Fitting a nanobody to holo-[acyl-carrier-protein] synthase

A surface that mixes oily side chains with charged ones poses a chemical problem: covering it displaces water, which benefits the oily groups but leaves the charges in need of partners. This largely helical site on holo-[acyl-carrier-protein] synthase, from the Terrabacteria group, sets aromatic and aliphatic residues among arginines and glutamates.

Target sequence: MEVGIDVIEIDRIQQTLERFGDRFLRRVYTERERERYGRRPAELAARFAAKEAVMKALGTGVRGIRWRDIEVLPNRRGKPIVVLHDTAAARAAHLGLTHFSISLTHSRSVAMAVVVATKRAPMDGEADGS

Starting nanobody: EVQLVESGGGVVQPGGSLRLSCAASGFTPDLYIDYWYRQAAGIERELIAAIDTFGDTNYVDSVKGRFTISRDNSENTMYLQMNSLRAEDTGLYYCARKLLLVSLLDGGDNIIWGQGTLVTVSS

Computed backbone of the complex, before any changes:
Amino acid sequence: MEVGIDVIEIDRIQQTLERFGDRFLRRVYTERERERYGRRPAELAARFAAKEAVMKALGTGVRGIRWRDIEVLPNRRGKPIVVLHDTAAARAAHLGLTHFSISLTHSRSVAMAVVVATKRAPMDGEADGS
Amino acid sequence: EVQLVESGGGVVQPGGSLRLSCAASGFTPDLYIDYWYRQAAGIERELIAAIDTFGDTNYVDSVKGRFTISRDNSENTMYLQMNSLRAEDTGLYYCARKLLLVSLLDGGDNIIWGQGTLVTVSS
Repeated sequence: MEVGIDVIEIDRIQQTLERFGDRFLRRVYTERERERYGRRPAELAARFAAKEAVMKALGTGVRGIRWRDIEVLPNRRGKPIVVLHDTAAARAAHLGLTHFSISLTHSRSVAMAVVVATKRAPMDGEADGS
Repeated sequence: EVQLVESGGGVVQPGGSLRLSCAASGFTPDLYIDYWYRQAAGIERELIAAIDTFGDTNYVDSVKGRFTISRDNSENTMYLQMNSLRAEDTGLYYCARKLLLVSLLDGGDNIIWGQGTLVTVSS
């Protein structure tokens, strides 16, 4: 079991968005995230905190993992779900982490995320492995 | 660890030129602003030039047209080309990097400072 947590000021996200606009959004967020949250600084901040929390749970946020490699989208009930891409997915597989549970929240001034990453048993009798 | 190391300072006559370098080592996130500051004796550090992650530059009026900030991303090095130097340009020149998206949990200022390089303009 691996755990990550992060907290960021919503104003930092807002100021970065004001300074760089769409270039900031494309650097940090996937197209699907930008379509849903691109005009919502508090939601962008929560997703940034989520990406950082996932990087902490993976234990190496520096080795080629980009913020865009960690996508946070709602399921049909609106619950935030982590989708890993590219280097983040490879790192998770290397660590045997197959399930990521996440919770997001924000106040008027800060956003935070917590991530719990676990190894789950294979479903259909597949050999244990990642 | 992240470090910034300046070089290229020295003594030069008025009207001369110098090129300062600021080499960054270690990992930094993709969203930052690089700065040159200078400090004359008895005066607070003054911002003189900035270049952001996307290459956009800004200068204070006193150096505009004489100084050019630039960056070589392949070598992770920032430069300050200083032309038409004046006696009032004398001071310690510092590079700095401000990280734009830093967690509240990390605390403190998110500015990384170099050690400084001395520039003396004298006849």

Numbering runs sequentially along each chain, without an antibody scheme. All structures and outcomes here come from computer predictions assessed at the interface, and none is measured.

Problem: How does the starting binder respond to Phe54Leu and Leu105Ile?

Solution: Predicted binding is far weaker. Originally, binder Phe54 lies against target Phe20, Arg23 and Arg27, and binder Leu105 against target Ile5, Asp6 and Val7. The variant cannot be placed reliably, so its contacts are unknown. The starting design stays.

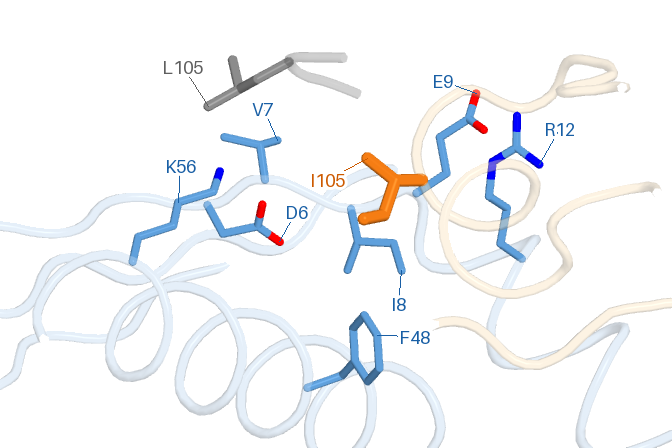
Leu105Ile, overlaid on the earlier pose near target Asp6 and Val7, with the old side chain gray, the new orange and target residues blue. The close-ups each come from a single predicted structure, whose polar contacts are dashed; the text counts only contacts that most of the models share.

Problem: What do Ile33Tyr and Asn58Phe do?

Solution: This variant is predicted to bind worse. Binder Tyr33 keeps isoleucine's contact with target Arg19 and adds a hydrogen bond, while binder position 58 has no steady partner before or after. These contacts do not explain the loss.

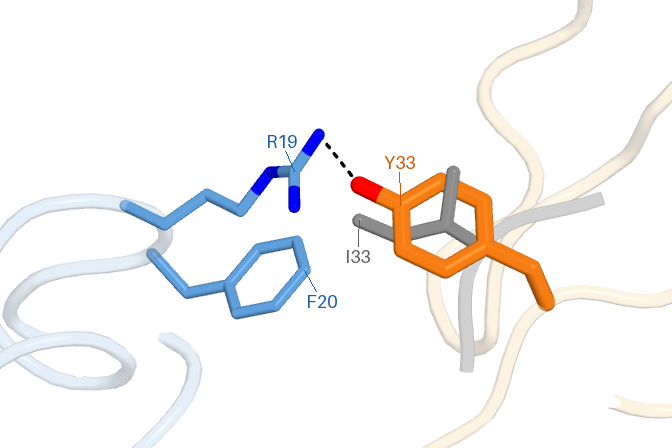
Ile33Tyr beside target Arg19 and Phe20.

Problem: How do Leu101Val and Val102Arg, in the binder's CDR3 loop, fare?

Solution: The pair is computed to be favorable and is carried forward. Binder Val101 retains leucine's contacts with target Ile8, Arg12, Ile13 and Phe48 but leaves Phe24, and binder position 102 remains peripheral. Binder Asp30 gains a salt bridge to target Arg27, and binder Leu31 reaches target Val28 and Phe48. The smaller valine may let the neighboring loop settle closer.

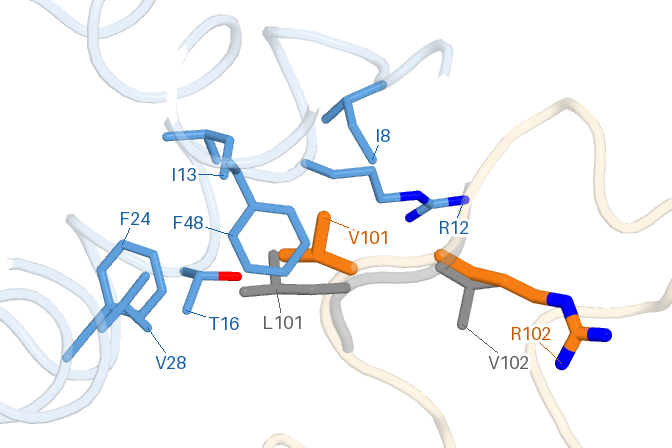
Leu101Val and Val102Arg with target Ile8, Arg12, Ile13 and Phe48.

Problem: What follows from adding Pro29Tyr in CDR1 and Thr53Ile in CDR2?

Solution: Predicted binding is stronger, making this the best design so far. Where proline met only target Trp67, binder Tyr29 also meets target Phe48, plausibly covering more aromatic surface. Binder Ile53 hydrogen-bonds to target Arg27 as threonine did, now through backbone, and binder Asp30 gains a hydrogen bond to target Trp67. Neither substitution can be credited alone.

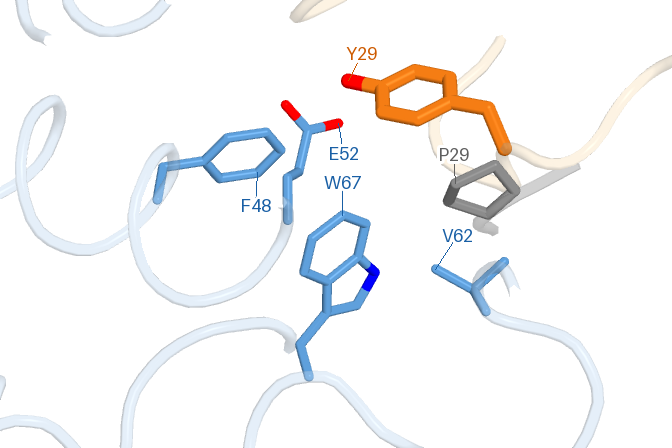
Pro29Tyr among target Phe48, Glu52, Val62 and Trp67.

Problem: What is the effect of Leu31Phe with Asn110Glu?

Solution: By the model, this variant is much less likely to bind. Binder Phe31 picks up target Phe24 but gives up leucine's contacts with Phe48 and Trp67, suggesting that the ring fits differently. Binder Glu110 loses asparagine's faint contact with target Arg12.

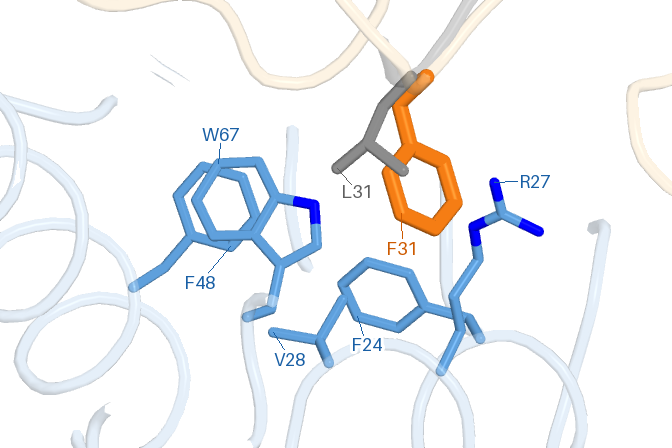
Leu31Phe among target Phe24, Arg27, Val28, Phe48 and Trp67.

Problem: Asp30Ser and Asp56Leu each remove a negative charge from the binder. What happens?

Solution: Predicted binding weakens. The aspartates' salt bridges, to target Arg27 and Arg23 respectively, disappear along with the hydrogen bond to target Trp67. Neutral replacements probably leave those arginines less well compensated.

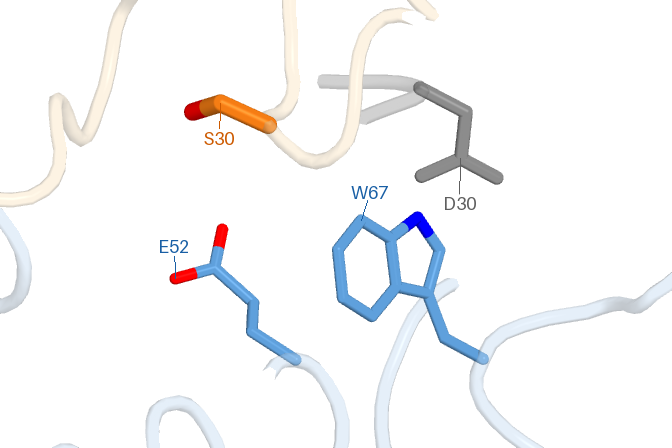
Asp30Ser near target Glu52 and Trp67, with the old binder overlaid on the new pose.

Problem: How does CDR2 take Phe54Tyr and Asp56Arg?

Solution: The pair is computed to be highly unfavorable, and the binder sits differently. Binder Tyr54 hydrogen-bonds to target Arg23 but loses phenylalanine's contact with Phe20. Binder Arg56 forfeits the salt bridge to target Arg23, whose like charge may repel it.

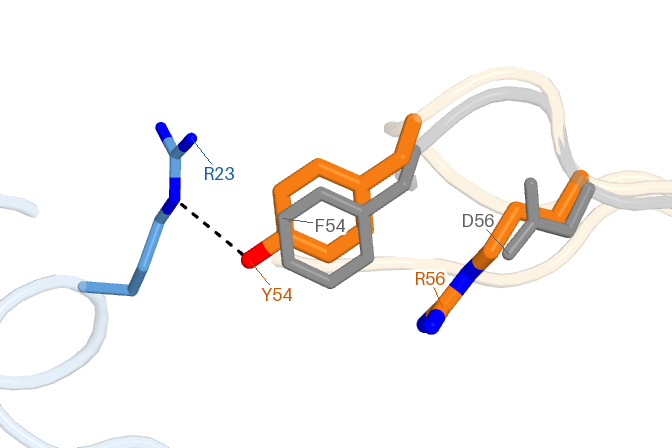
Phe54Tyr and Asp56Arg near target Arg23, with the old binder overlaid on the new pose.

Problem: What if Asp30Ser comes with Asp52Glu?

Solution: The variant is predicted to bind worse. Binder position 52 trades contact with target Phe20 for a salt bridge to Arg19, while binder Ser30 again loses the bonds to target Arg27 and Trp67. The repeated setback suggests that binder Asp30 matters, though neither variant isolates it.

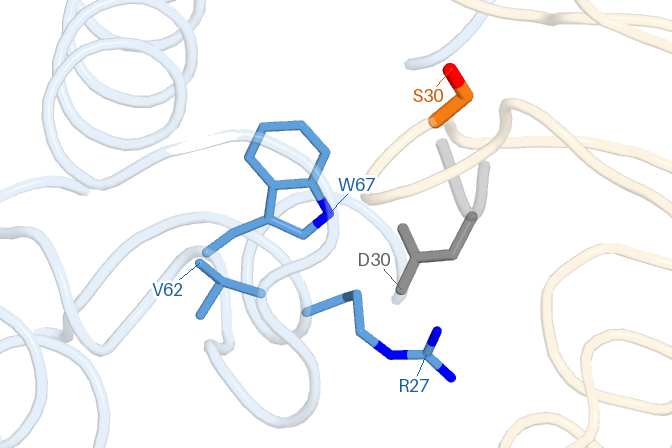
Asp30Ser with target Arg27, Val62 and Trp67.

Problem: What comes of Leu105Pro and Asn110Ile in CDR3?

Solution: The model makes binding more likely, and both substitutions are kept. Binder Pro105 abandons leucine's contacts with target Ile5, Asp6 and Val7, and binder Ile110 has no steady partner either. The benefit may be indirect: proline restricts the backbone, and binder Val101 now reaches target Thr16 and Phe24 and forms a backbone hydrogen bond with Arg12.

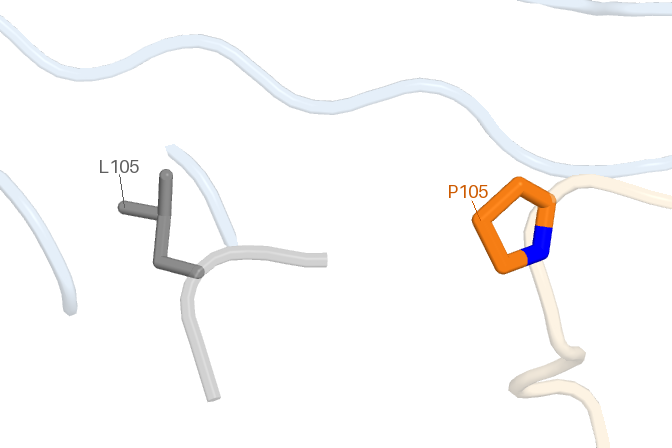
Leu105Pro, with the old binder overlaid on the new pose and no target residue near enough to draw.

Problem: How do Ile53Trp and Ser103Asn compare with the best design so far?

Solution: Predicted binding is much weaker. Binder Ile53 only grazed target Arg27, whereas tryptophan rests against Phe20 and Phe24. Binder Asn103 loosens serine's contact with target Arg12, which also loses its backbone hydrogen bond with binder Leu99. The added aromatic contact apparently cannot offset the disruption.

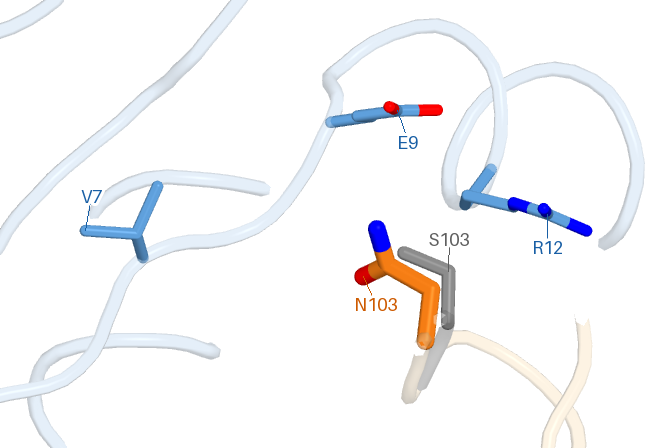
Ser103Asn near target Val7, Glu9 and Arg12.

Problem: What do Tyr29Trp and Asp109Ser bring?

Solution: They are computed to be strongly unfavorable. Binder Trp29 keeps target Trp67 but loses Phe48, and binder Ser109 cannot make aspartate's salt bridge to target Arg12. Backbone hydrogen bonds to that arginine also vanish, so either substitution could be responsible.

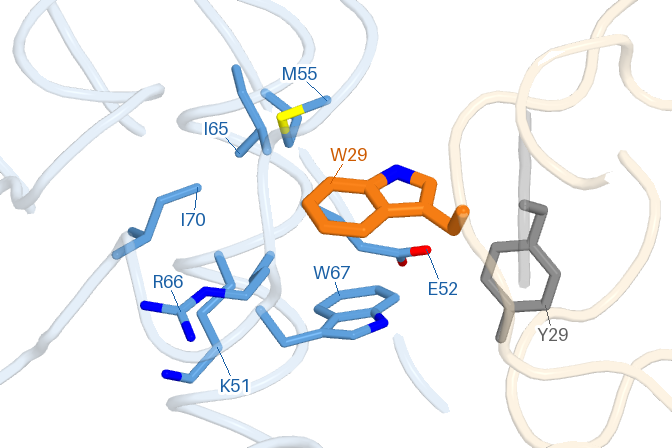
Tyr29Trp with target Glu52, Met55 and Trp67.

Problem: How does the binder handle Leu100Phe and Val101Asn?

Solution: It is predicted to bind far worse. Binder position 100 moves from target Phe20 to Thr16, Phe24 and Phe48. Binder Asn101 hydrogen-bonds to target Glu52 but loses valine's contacts with Ile8, Ile13 and Phe24. An amide probably suits this oily patch poorly.

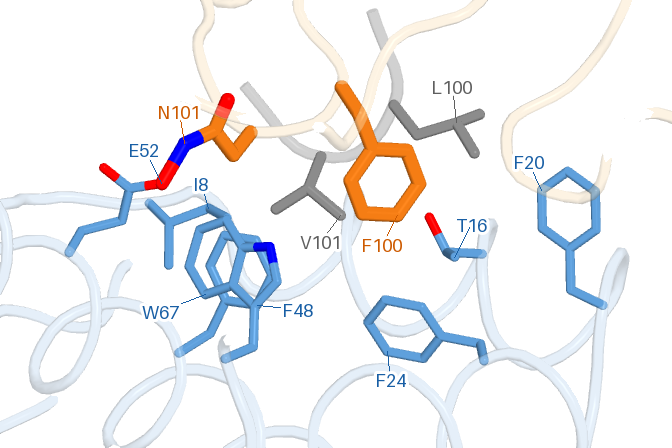
Leu100Phe and Val101Asn among target Phe20, Phe24, Phe48 and Glu52.

Problem: What about Val101Phe with Ser103Ala?

Solution: Binding becomes far less likely, by the model. Binder Phe101 reaches the same hydrophobic residues as valine but lacks its backbone hydrogen bond to target Arg12, which binder Ala103 only brushes. Binder Tyr29 loses target Phe48, and binder Ile33 loses target Arg19 and Phe20, perhaps because the bulky ring displaces CDR1.

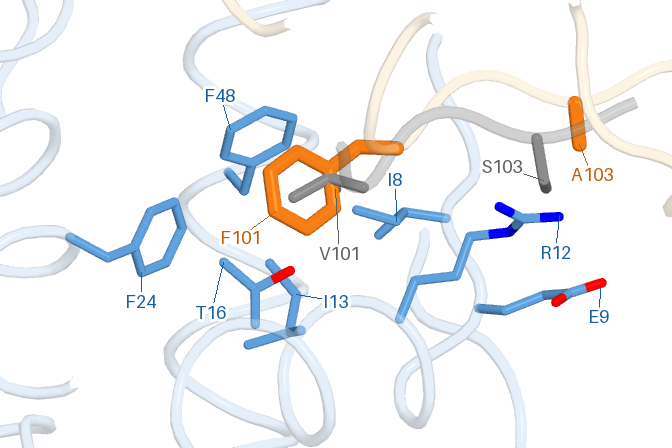
Val101Phe and Ser103Ala with target Ile8, Arg12, Ile13 and Phe48.

Problem: What results from Leu100Gln and Arg102Gly?

Solution: Predicted binding is far weaker, with no dependable placement to explain it. In the best design so far, binder Leu100 touches target Phe20, while binder Arg102 makes a backbone hydrogen bond to target Arg12 and a salt bridge to target Glu52. Removing the oily side chain and the charge could both be costly.

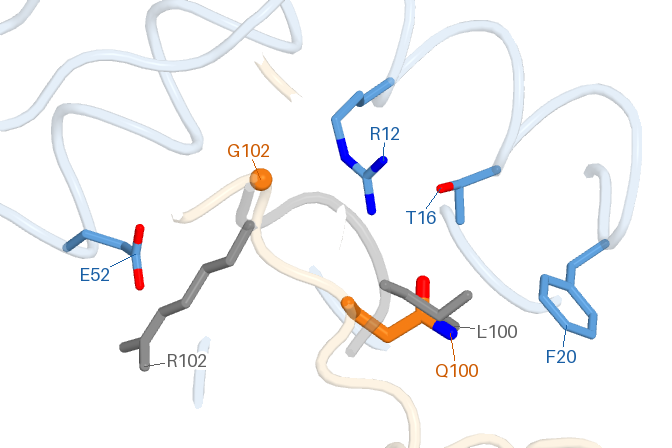
Leu100Gln and Arg102Gly, overlaid on the earlier pose near target Arg12, Phe20 and Glu52.

Problem: How does CDR1 respond to Tyr29Asp and Ile33Val?

Solution: The computed effect is very unfavorable. Binder Asp29 gives up tyrosine's contacts with target Phe48 and Trp67 and sits near target Glu52, where repulsion is likely. The shorter binder Val33 scarcely reaches target Arg19 and Phe20.

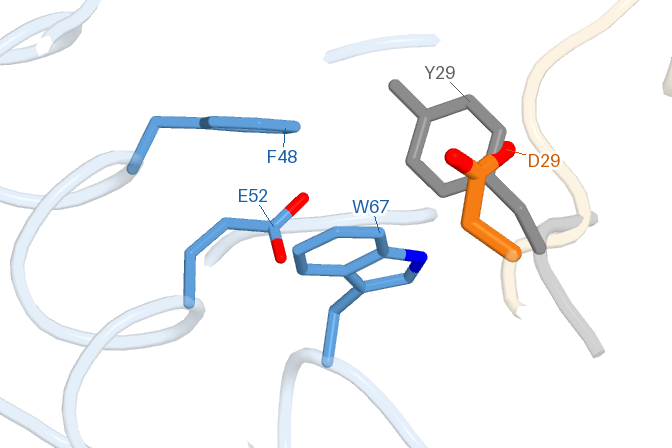
Tyr29Asp near target Phe48, Glu52 and Trp67.

Problem: Where do Ile33Trp and Phe54Asp lead?

Solution: This variant is predicted to bind much worse, and its position on the target is uncertain. Binder Ile33 and Phe54 both bordered target Phe20, so crowding that ring or putting a charge beside it may be to blame.

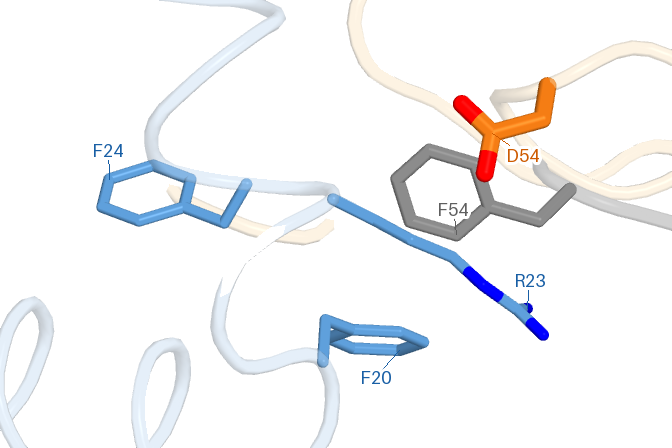
Phe54Asp with target Phe20, Arg23 and Phe24.

Problem: What happens with Val101Gln and Ser103Gln?

Solution: Predicted binding falls sharply. The glutamines hydrogen-bond to target Thr16 and Arg12 respectively, but binder position 101 loses target Ile8, Ile13 and Phe24. The new polar bonds seem a poor exchange for hydrophobic burial.

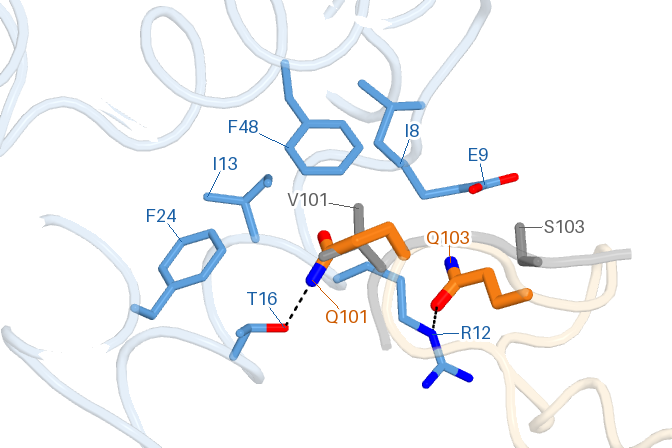
Val101Gln and Ser103Gln among target Glu9, Arg12, Thr16 and Phe48.

Problem: How do Leu100Tyr and Val101Gly fare?

Solution: By the model, the variant is far less likely to bind, and no reliable arrangement emerges. Glycine removes the side chain that sat among target Ile8, Ile13 and Phe48, while tyrosine may fit less well than leucine beside target Phe20.

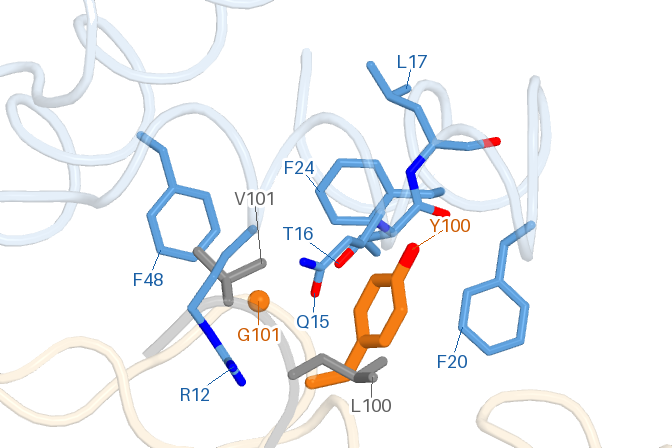
Leu100Tyr and Val101Gly, overlaid on the earlier pose near target Phe20, Phe24 and Phe48.

The best design overall carries Pro29Tyr, Thr53Ile, Leu101Val, Val102Arg, Leu105Pro and Asn110Ile. It is predicted to bind far better than the start, with a confidently modelled interface.

Final sequence: EVQLVESGGGVVQPGGSLRLSCAASGFTYDLYIDYWYRQAAGIERELIAAIDIFGDTNYVDSVKGRFTISRDNSENTMYLQMNSLRAEDTGLYYCARKLLVRSLPDGGDIIIWGQGTLVTVSS

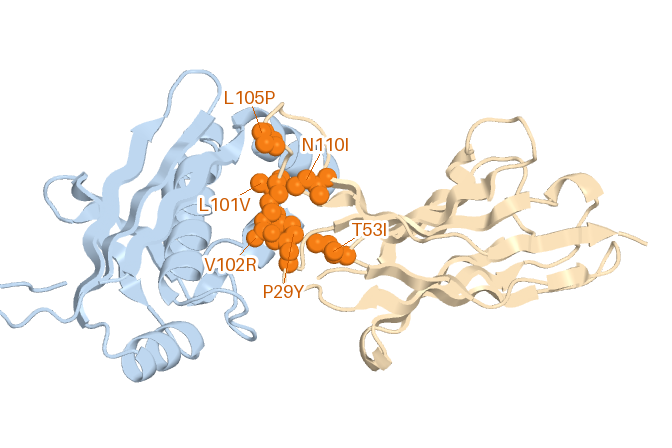
The final complex, with the target pale blue, the binder pale orange and side chains that differ from the start as orange spheres.

The predictions favor a closely fitted hydrophobic center. In the binder, that means a small branched Val101 against target Ile8, Ile13, Phe24 and Phe48, and an aromatic Tyr29 and aliphatic Leu31 against target Phe48 and Trp67. Nonpolar binder residues Ile33, Phe54 and Leu100 surround target Phe20. Complementary charges complete the interface: binder Asp30, Asp56 and Asp109 pair with target Arg27, Arg23 and Arg12 respectively, and binder Arg102 with target Glu52.

Because the substitutions come in pairs, each position's preference remains an inference. Taken together, the predictions argue against removing those charges, introducing larger rings at binder positions 29, 31, 33, 53, 100 or 101, and trading hydrophobic contacts for polar ones, even when a new hydrogen bond appears.